# Changing a minibinder against a Colwellia DUF2059 protein

The most distinctive residue at this site had no side chain: a glycine in one of the target's helices, with two phenylalanines of the starting binder lying against it. The target was a DUF2059 domain-containing protein from an unclassified Colwellia, and the binder was a 64-residue minibinder. All structures and outcomes here were computed, so they describe predicted interface quality with no experiment behind them.

Target sequence: MRIFIFLVLISTSNFASANSSVDAENEGEAVGILFGYLKEVDVYKFMCSKYAPEMKETISRATDDWMNRNNTIVASLLSGLERTPENEVNELLAVAQKTSRNRIILFNKLSKTEQGELCSKMVTGLTEDTVKQKYPLAIKHLSK

Starting binder: MSIKDILSNISDDDSEEEVIKLLKEMVKAMEENGDISSIVVGFLRFRIDIMSSPDFDIFRRAAT

Backbone model:
């Protein structure tokens, strides 16, 4: 009885204000969102290792810890990609490569202080599972 | 206009705002043509969302 009431209170708190309008409406969109998140993590690991080397071990450990905590979600992501038609996967990869290149170029123009700030924000996001707070529906689809 | 056509318009020198505009055009083109790939739409919306976030305002300054 108390657990049921507690869940209702959780469902009414700031949930609407925390949800992104771009959260997943189906499993395909959930795969796309999570692929995008992990691609962004890969970009940060590369950039932070190269331009903020003091952060290299920290971001690598945060990434590994995240992958271990969320291994079921990662498995669901990989399964979703395997079920996706090859032409759609190729289109996804082309978009991801082009946009990741643009983000790397922009990151390289930042000051060392700005680069360190972004690297720290990614580490915090990985440590606190902020992707689950921002895209709860995408996570729900991939946690089945 | 195809996703390939829009992708060819993304330049290394484009500002973050210009890239966001092009990504939004990709989503619109997919919706208008009825050729909706949920996985590609999900990725594009994610990328637009993080690039539009106030937390990433630093990238917008770097593009100027």
């Amino acid at each position: 009885m108390r657990i049921f009431i507690f869940l209702v209170l959780i469902s009414t708190s700031n949930f609407a204000s925390a949800n992104s309008s771009v959260d997943a409406e189906n499993e395909g969109e959930a795969v796309g969102i999570l692929f995008g998140y992990l691609k962004e993590v890969d970009v940060y690991k590369f950039m932070c290792s190269k331009y903020a080397p003091e952060m290299k071990e920290t971001i690598s450990r945060a990434t590994d810890d995240w992958m271990n905590r969320n291994n079921t979600i990662v498995a669901s992501l990989l399964s979703g990609l395997e079920r996706t038609p090859e032409n759609e996967v190729n289109e996804l990869l082309a978009v991801a490569q082009k946009t990741s290149r643009n983000r790397i170029i922009l990151f390289n123009k930042l000051s060392k202080t700005e680069q360190g700030e972004l690297c720290s924000k990614m580490v915090t996001g990985l440590t606190e599972d902020t992707v689950k707070q921002k895209y709860p529906l995408a996570i729900k689809h991939l946690s089945k | 206009m195809s996703i390939k056509d829009i992708l060819s318009n993304i330049s290394d020198d484009d500002s973050e705002e210009e890239v966001i505009k092009l990504l939004k055009e990709m989503v619109k083109a997919m919706e208008e043509n009825g050729d909706i790939s949920s996985i590609v739409v999900g990725f594009l919306r994610f990328r637009i969302d993080i690039m539009s976030s106030p937390d990433f305002d630093i990238f917008r300054r770097a593009a100027t």

That glycine was target G36, and the phenylalanines were F43 and F46 on binder helix 3. The binder's first two helices and their connecting loop followed the target from E91 to I105, while its tail reached L106, F107 and L118. Each mutant carried two changes to the binder and was compared with the incumbent, the best design so far.

## E16K and F59W

Binder E16, in helix 2, had a salt bridge with target R103, and F59, in the tail, lay against target R103, L106, F107 and L118. Under these changes, the predicted interface became neither stronger nor weaker, and the starting design stayed.

K16 had no steady contact, while W59 added target Y44 and L110. Binder D12 picked up a bridge to R103, which, with the larger ring, may have offset the lost one.

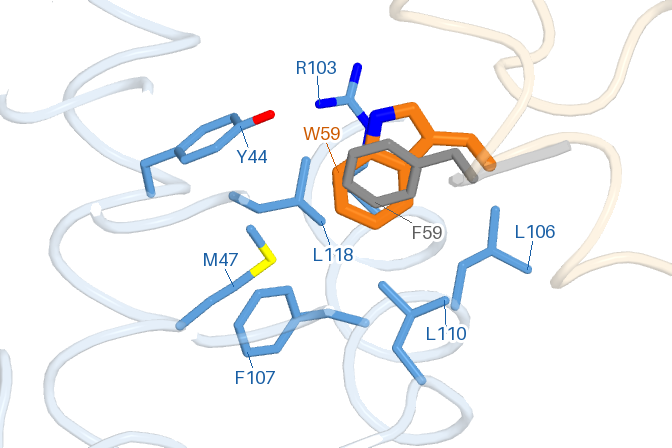
F59W, with the old side chain gray, the new one orange, and target residues including Y44, R103, L106 and F107 blue. Only one of the repeated predictions is pictured each time, with dashes for its possible hydrogen bonds; the text counts only contacts that most of the models share.

## I39V and A63S

Binder I39, early in helix 3, touched target V31, T84 and L92, while A63 in the tail had no steady partner. Scored against the target, this mutant showed a gain in predicted affinity and became the incumbent.

V39 kept those neighbors and added target G28, and S63 met target L106. Binder S11 and D12 also gained backbone hydrogen bonds to target N102. The smaller valine may have let the binder settle better, though neither change was tested alone.

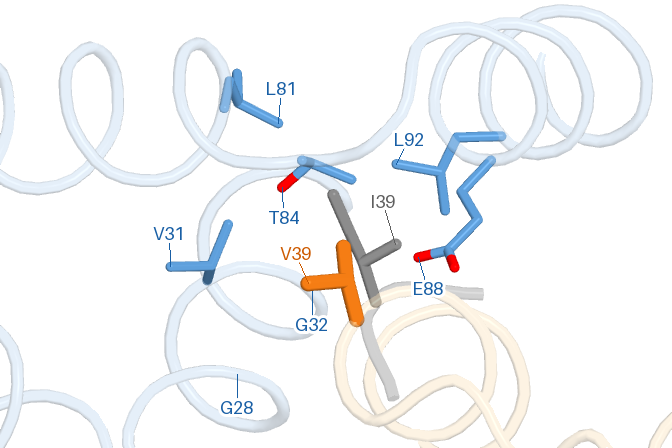
I39V among target G28, V31, T84 and L92.

## D12E and F46K

Binder D12, in the first loop, bridged to target R101 and contacted N102 and I105. F46 covered target I33, G36, Y37 and Y135. With these changes, the binder's modelled hold loosened.

E12 kept only the salt bridge. K46 hydrogen-bonded to Y135 but lost I33 and sat near target K134. Trading an aromatic face for a positive charge beside another lysine was a plausible cost.

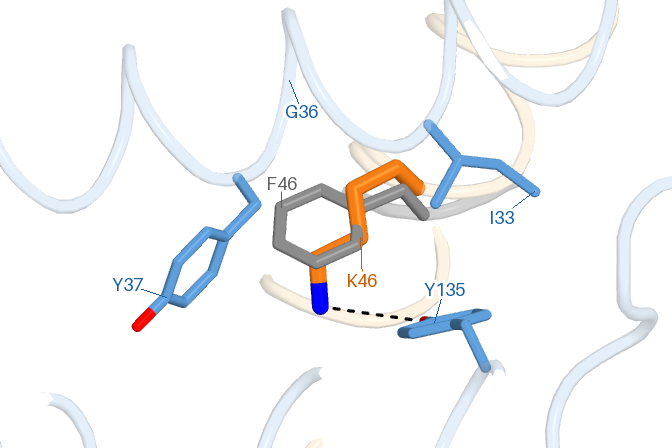
F46K beside target I33, G36, Y37 and Y135.

## V40W and G42R

In binder helix 3, V40 rested on target E88, and G42 only grazed target E29, G32 and I33. In simulations of the complex, this mutant was predicted to bind far less favorably than the incumbent.

W40 spread over target E88, E91, L92 and V95, and R42 reached E29, I33 and the V22 backbone. However, binder V39 came off target T84 and L92. The added bulk probably disturbed the seating of the helix despite the new contacts.

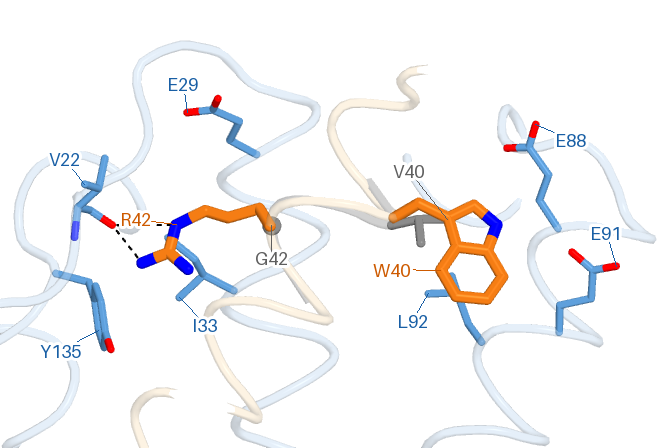
G42R and V40W with target V22, E29, I33, E88, E91 and L92.

## F46L and A62I

Binder F46 lay across target I33, G36, Y37 and Y135, and A62 in the tail brushed target L106, K109 and L110. Under this pair, the computed interface became weaker.

L46 kept the same partners and I62 settled on L110, but the binder's S11 and D12 lost their bonds to target N102. Leucine may have covered the surface over G36 less well than a flat ring.

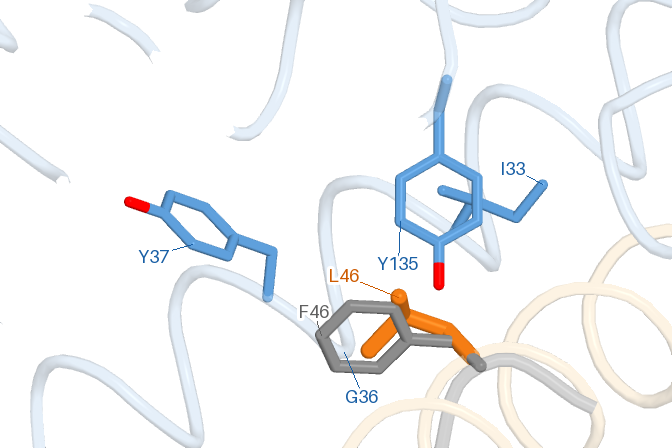
F46L against target I33, G36, Y37 and Y135.

## L44F and F59H

Binder L44, in helix 3, skimmed target V95, while F59 sat among target R103, L106, F107 and L118. This mutant came back with a loss in predicted affinity.

F44 gained packing against target L92 and V95, but H59 retained only L106. The smaller, more polar histidine probably suited that largely hydrophobic patch poorly.

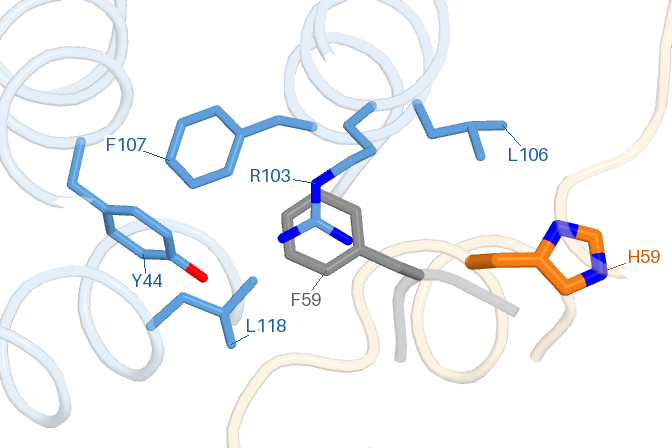
F59H with target Y44, R103, L106, F107 and L118.

## L23F and S63Q

Binder L23, in helix 2, made glancing contact with target V95 and T99, and S63 touched target L106. With these two changes, the predicted hold on the target loosened.

F23 leaned on V95 and Q63 stayed on L106, while binder S11 and D12 again lost their bonds to target N102. The ring might have displaced that loop, but the local contacts offered no clear explanation.

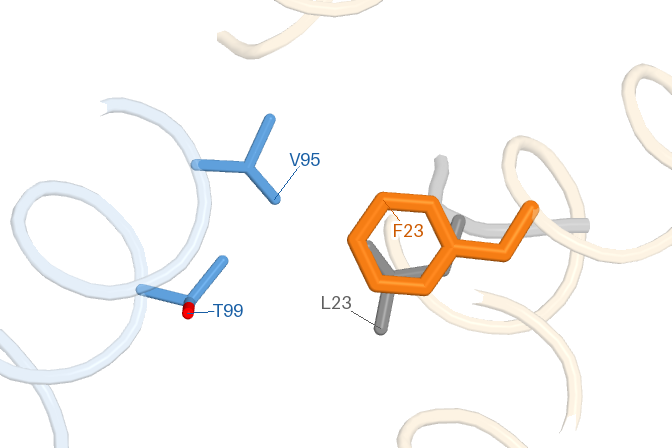
L23F near target V95 and T99.

## D12A and S38P

Binder D12 engaged target R101, N102 and I105, and S38, at the start of helix 3, touched target G28. In simulations, this mutant's computed binding was about as favorable as that of the incumbent, which was kept.

A12 preserved only the backbone bond to N102, and P38 still touched G28. Either the R101 salt bridge was worth little, as exposed ion pairs often are, or proline compensated for its loss.

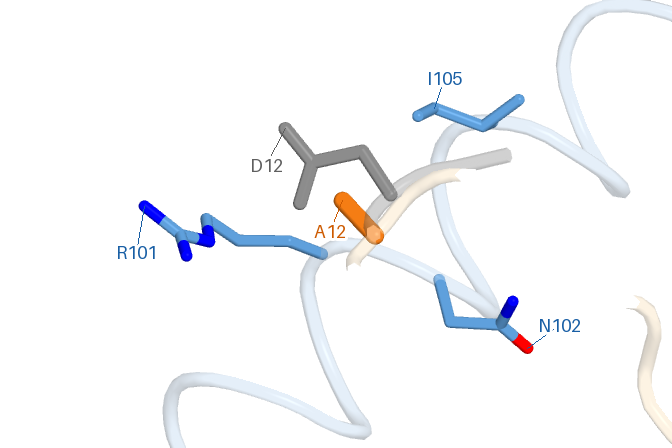
D12A beside target R101, N102 and I105.

## S38P and I58D

Binder S38 sat against target G28, and I58 in the tail contacted target L110, E114 and L118. Under these changes, the predicted interface became stronger, and both were carried forward.

P38 stayed on G28, D58 had no steady contact, and binder F56 moved from target L118 to K134. The contacts did not readily explain the gain. Proline often suits a helix's first turn and the tail may have found a better position, but neither change could be credited alone.

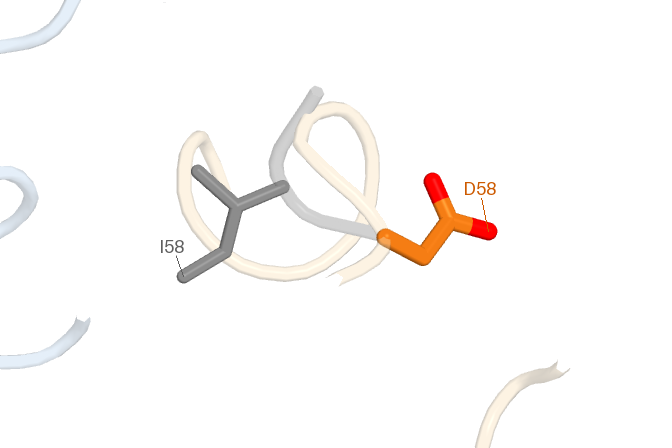
I58D, with the old binder laid onto the new pose and no target residue close enough to draw.

## L7F and E16K

Binder L7, in helix 1, lay on target A94, V95 and K98. E16 bridged to target R103 and touched L106. Scored against the target, the mutant showed a large loss in predicted affinity.

F7 kept the same neighbors, K16 lost both of its partners, and binder M26 left target V95. Since E16K had been tolerated alongside F59W, crowding by F7 was a reasonable suspect, although that tryptophan could have masked a cost of K16.

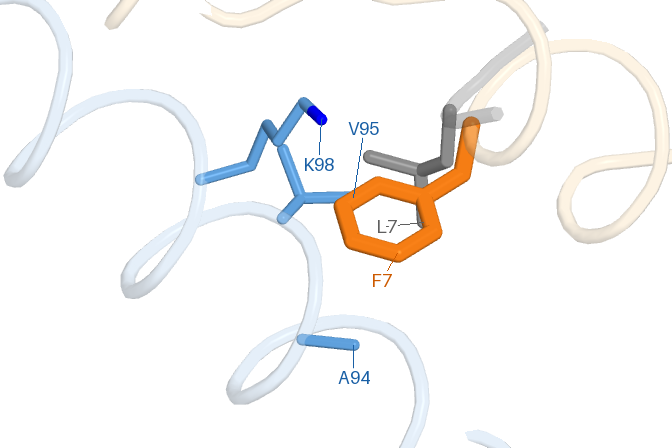
L7F against target A94, V95 and K98.

## I3V and D49Q

Binder I3, in helix 1, lightly touched target E91 and V95. D49, in helix 3, contacted target V22 and hydrogen-bonded to Y135. With this pair, the modelled hold was essentially unchanged, and the incumbent stayed.

V3 rested on E91, and Q49 kept V22 without the hydrogen bond. That bond was apparently dispensable, at least in this combination.

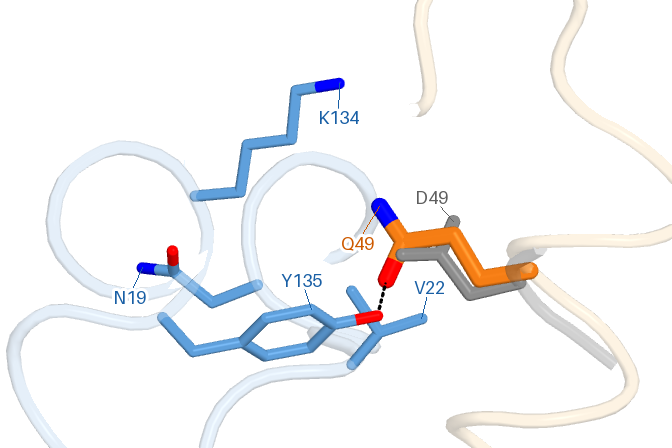
D49Q with target N19, V22, K134 and Y135.

## L7F and F46W

Binder L7 contacted target A94, V95 and K98, and F46 covered target I33, G36, Y37 and Y135. In the simulated complex, this mutant was predicted to bind less favorably than the incumbent.

Both new rings kept those partners, and W46 added target E40. In the tail, binder F56 left target K134, and D58 came near the like charges of target E114 and E117. A second loss involving F7 suggested that leucine fitted better there, without clearing W46.

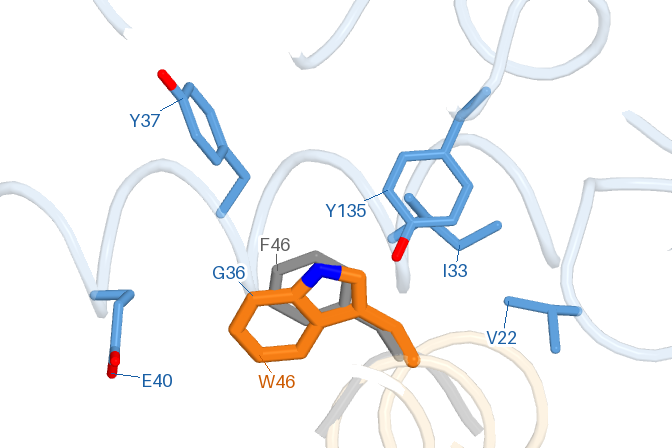
F46W among target I33, G36, Y37, E40 and Y135.

## R45A and I50S

On binder helix 3, R45 formed a salt bridge with target E29 and touched V22, while I50 lay against target E40. Under these changes, the predicted interface became much weaker.

A45 scarcely reached V22, and S50 hydrogen-bonded to target R103. The whole pose shifted, with binder L7 leaving target A94 and K98. One or both of the original side chains probably helped keep the binder in register.

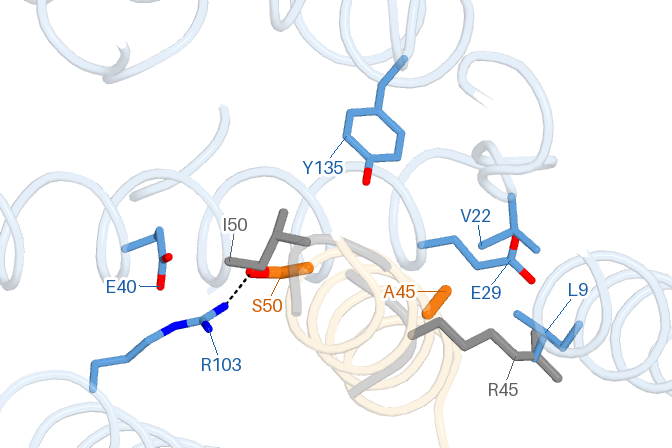
R45A and I50S with target V22, E29, E40 and R103.

## P38A and F43W

Binder P38 touched target G28, and F43 sat between two target helices, against G32, F35, G36, L92, V95 and A96. The computed result for this mutant was a large loss in affinity.

A38 kept G28, while W43 lost G36 and binder M26 came off V95. A hollow lined partly by glycines is bounded by backbone that cannot easily yield, so tryptophan was probably too large. Removing the proline may also have contributed.

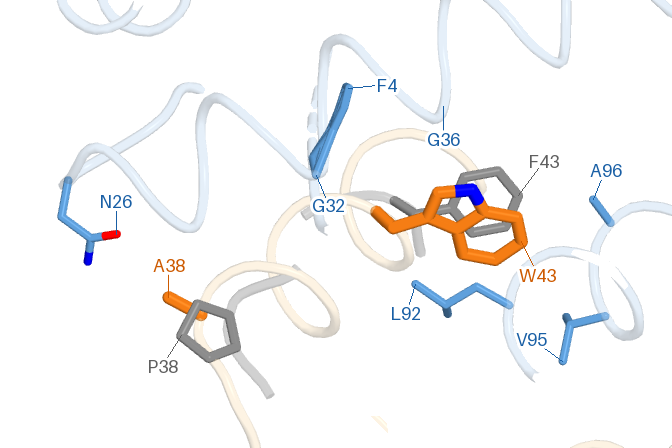
F43W and P38A with target G32, G36, L92, V95 and A96.

## D12Y and E16D

Binder D12 bridged to target R101 and touched I105, and E16 bridged to target R103 and touched L106. With these changes, the binder's predicted hold loosened.

Y12 lay along target K98, R101 and I105, with hydrogen bonds to R101 and N102. The shorter D16 only brushed N102 and L106. Each salt bridge had been given up before without a net penalty, so losing both together may have been the problem.

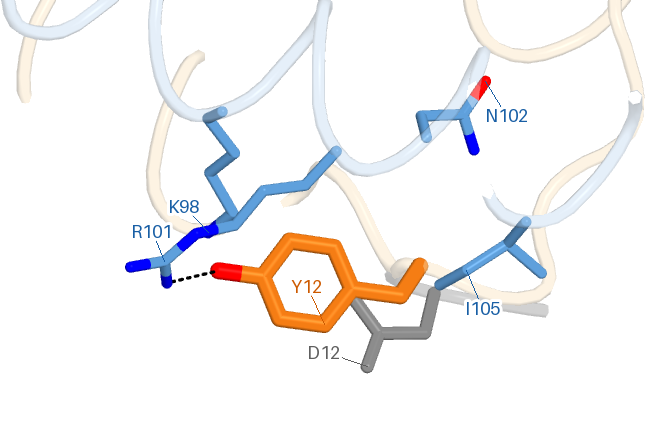
D12Y beside target K98, R101, N102 and I105.

## S37R and F46N

Binder S37, just before helix 3, hydrogen-bonded to target E88, and F46 lay on target I33, G36, Y37 and Y135. In simulations, the mutant's predicted binding was less favorable than the incumbent's.

R37 made a salt bridge with E88. N46 kept I33 and G36 but exchanged packing on the tyrosines for hydrogen bonds to Y135 and the Y37 backbone. Those bonds probably could not replace the buried ring, consistent with the other losses involving this position.

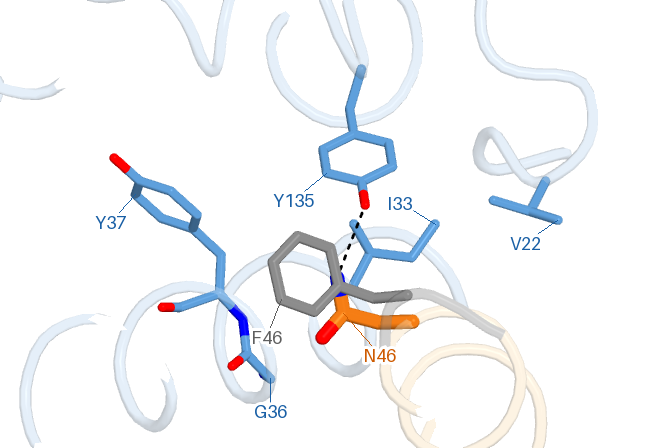
F46N with target I33, G36, Y37 and Y135.

## D14G and V39K

Binder D14, in the first loop, had a backbone hydrogen bond to target N102, and V39 touched target G28, V31 and T84. Scored against the target, this mutant showed no real change in predicted affinity and was not kept.

G14 preserved the backbone bond, and K39 kept valine's neighbors while hydrogen-bonding to T84. Lysine's hydrocarbon stem seemingly stood in for the valine.

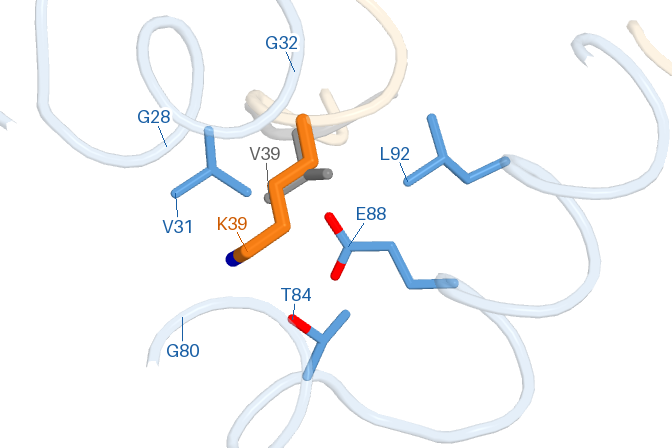
V39K among target G28, V31, T84 and E88.

## S37K and V40L

Binder S37 and V40 both contacted target E88, the serine with a hydrogen bond. With these changes, the modelled hold tightened, and the mutant became the incumbent.

K37 lay along E88 and formed a salt bridge with target E91, while L40 reached target L92. Binder V39 and L40 both gained backbone hydrogen bonds to E88. Lysine likely suited this acidic patch, and leucine may have added reach without tryptophan's bulk, but their shares could not be separated.

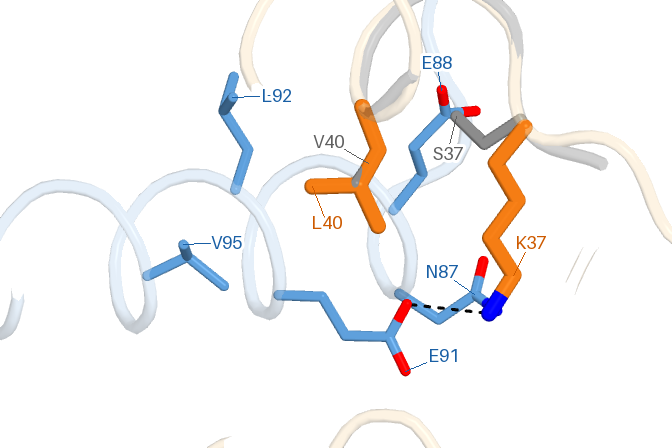
V40L and S37K with target E88, E91, L92 and V95.

## D14K and E16L

Binder D14 made a backbone bond to target N102, and E16 contacted target R103 and L106. In simulations of the complex, this mutant was predicted to bind about as favorably as the incumbent, which stayed.

K14 kept the backbone bond, and L16 kept L106 while giving up the R103 salt bridge. This again suggested that the side chain at binder position 14 mattered little and that the bridge was not essential.

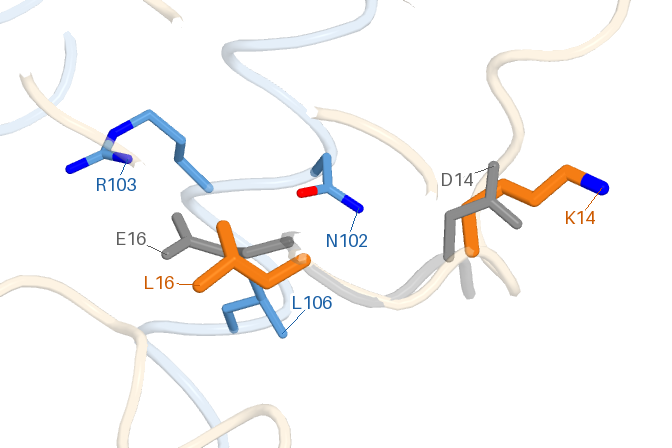
E16L and D14K near target N102, R103 and L106.

## The design with S37K, S38P, I39V, V40L, I58D and A63S

The best design overall combined I39V and A63S, S38P and I58D, and S37K and V40L. It was predicted to bind far better than the start, with a confidently modelled interface.

Final binder: MSIKDILSNISDDDSEEEVIKLLKEMVKAMEENGDIKPVLVGFLRFRIDIMSSPDFDDFRRAST

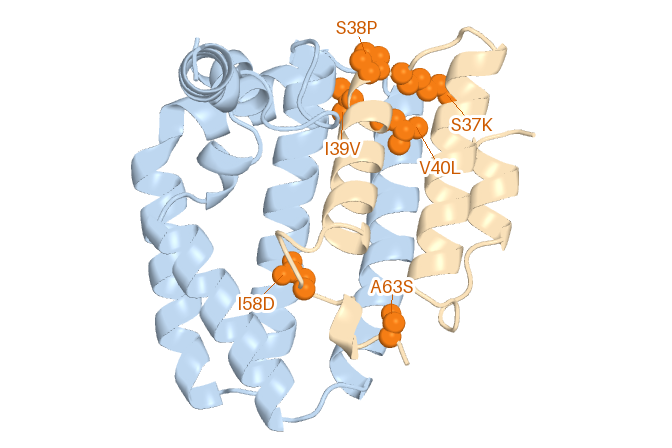
The whole final complex, with the target pale blue, the binder pale orange, and side chains that differ from the start as orange spheres.

## What this target wanted from a binder

Because changes came in pairs, the preferences at single positions remained inferences. The predictions favored a binder helix presenting two phenylalanines: F43 in the hollow between target G32, G36, L92 and A96, and F46 across target I33, Y37 and Y135. Every mutant that replaced either one fared worse. They also favored keeping binder R45 opposite target E29 and I50 against target E40.

At the start of that helix, the favored combination was lysine at 37 near target E88 and E91, proline at 38, valine at 39 and leucine at 40 against target L92. Farther out, the models favored leucine at binder position 7 and a large aromatic at 59, either phenylalanine or tryptophan, for target L106, F107 and L118. Binder position 14, which bonded through backbone, was permissive.

The predictions argued against extra bulk at binder positions 7 and 43, tryptophan at 40 together with arginine at 42, polar side chains at 46 or 59, and dropping the salt bridges to target R101 and R103 at once. Overall, they favored side chains that fitted the existing pose over larger ones that merely touched more of the target.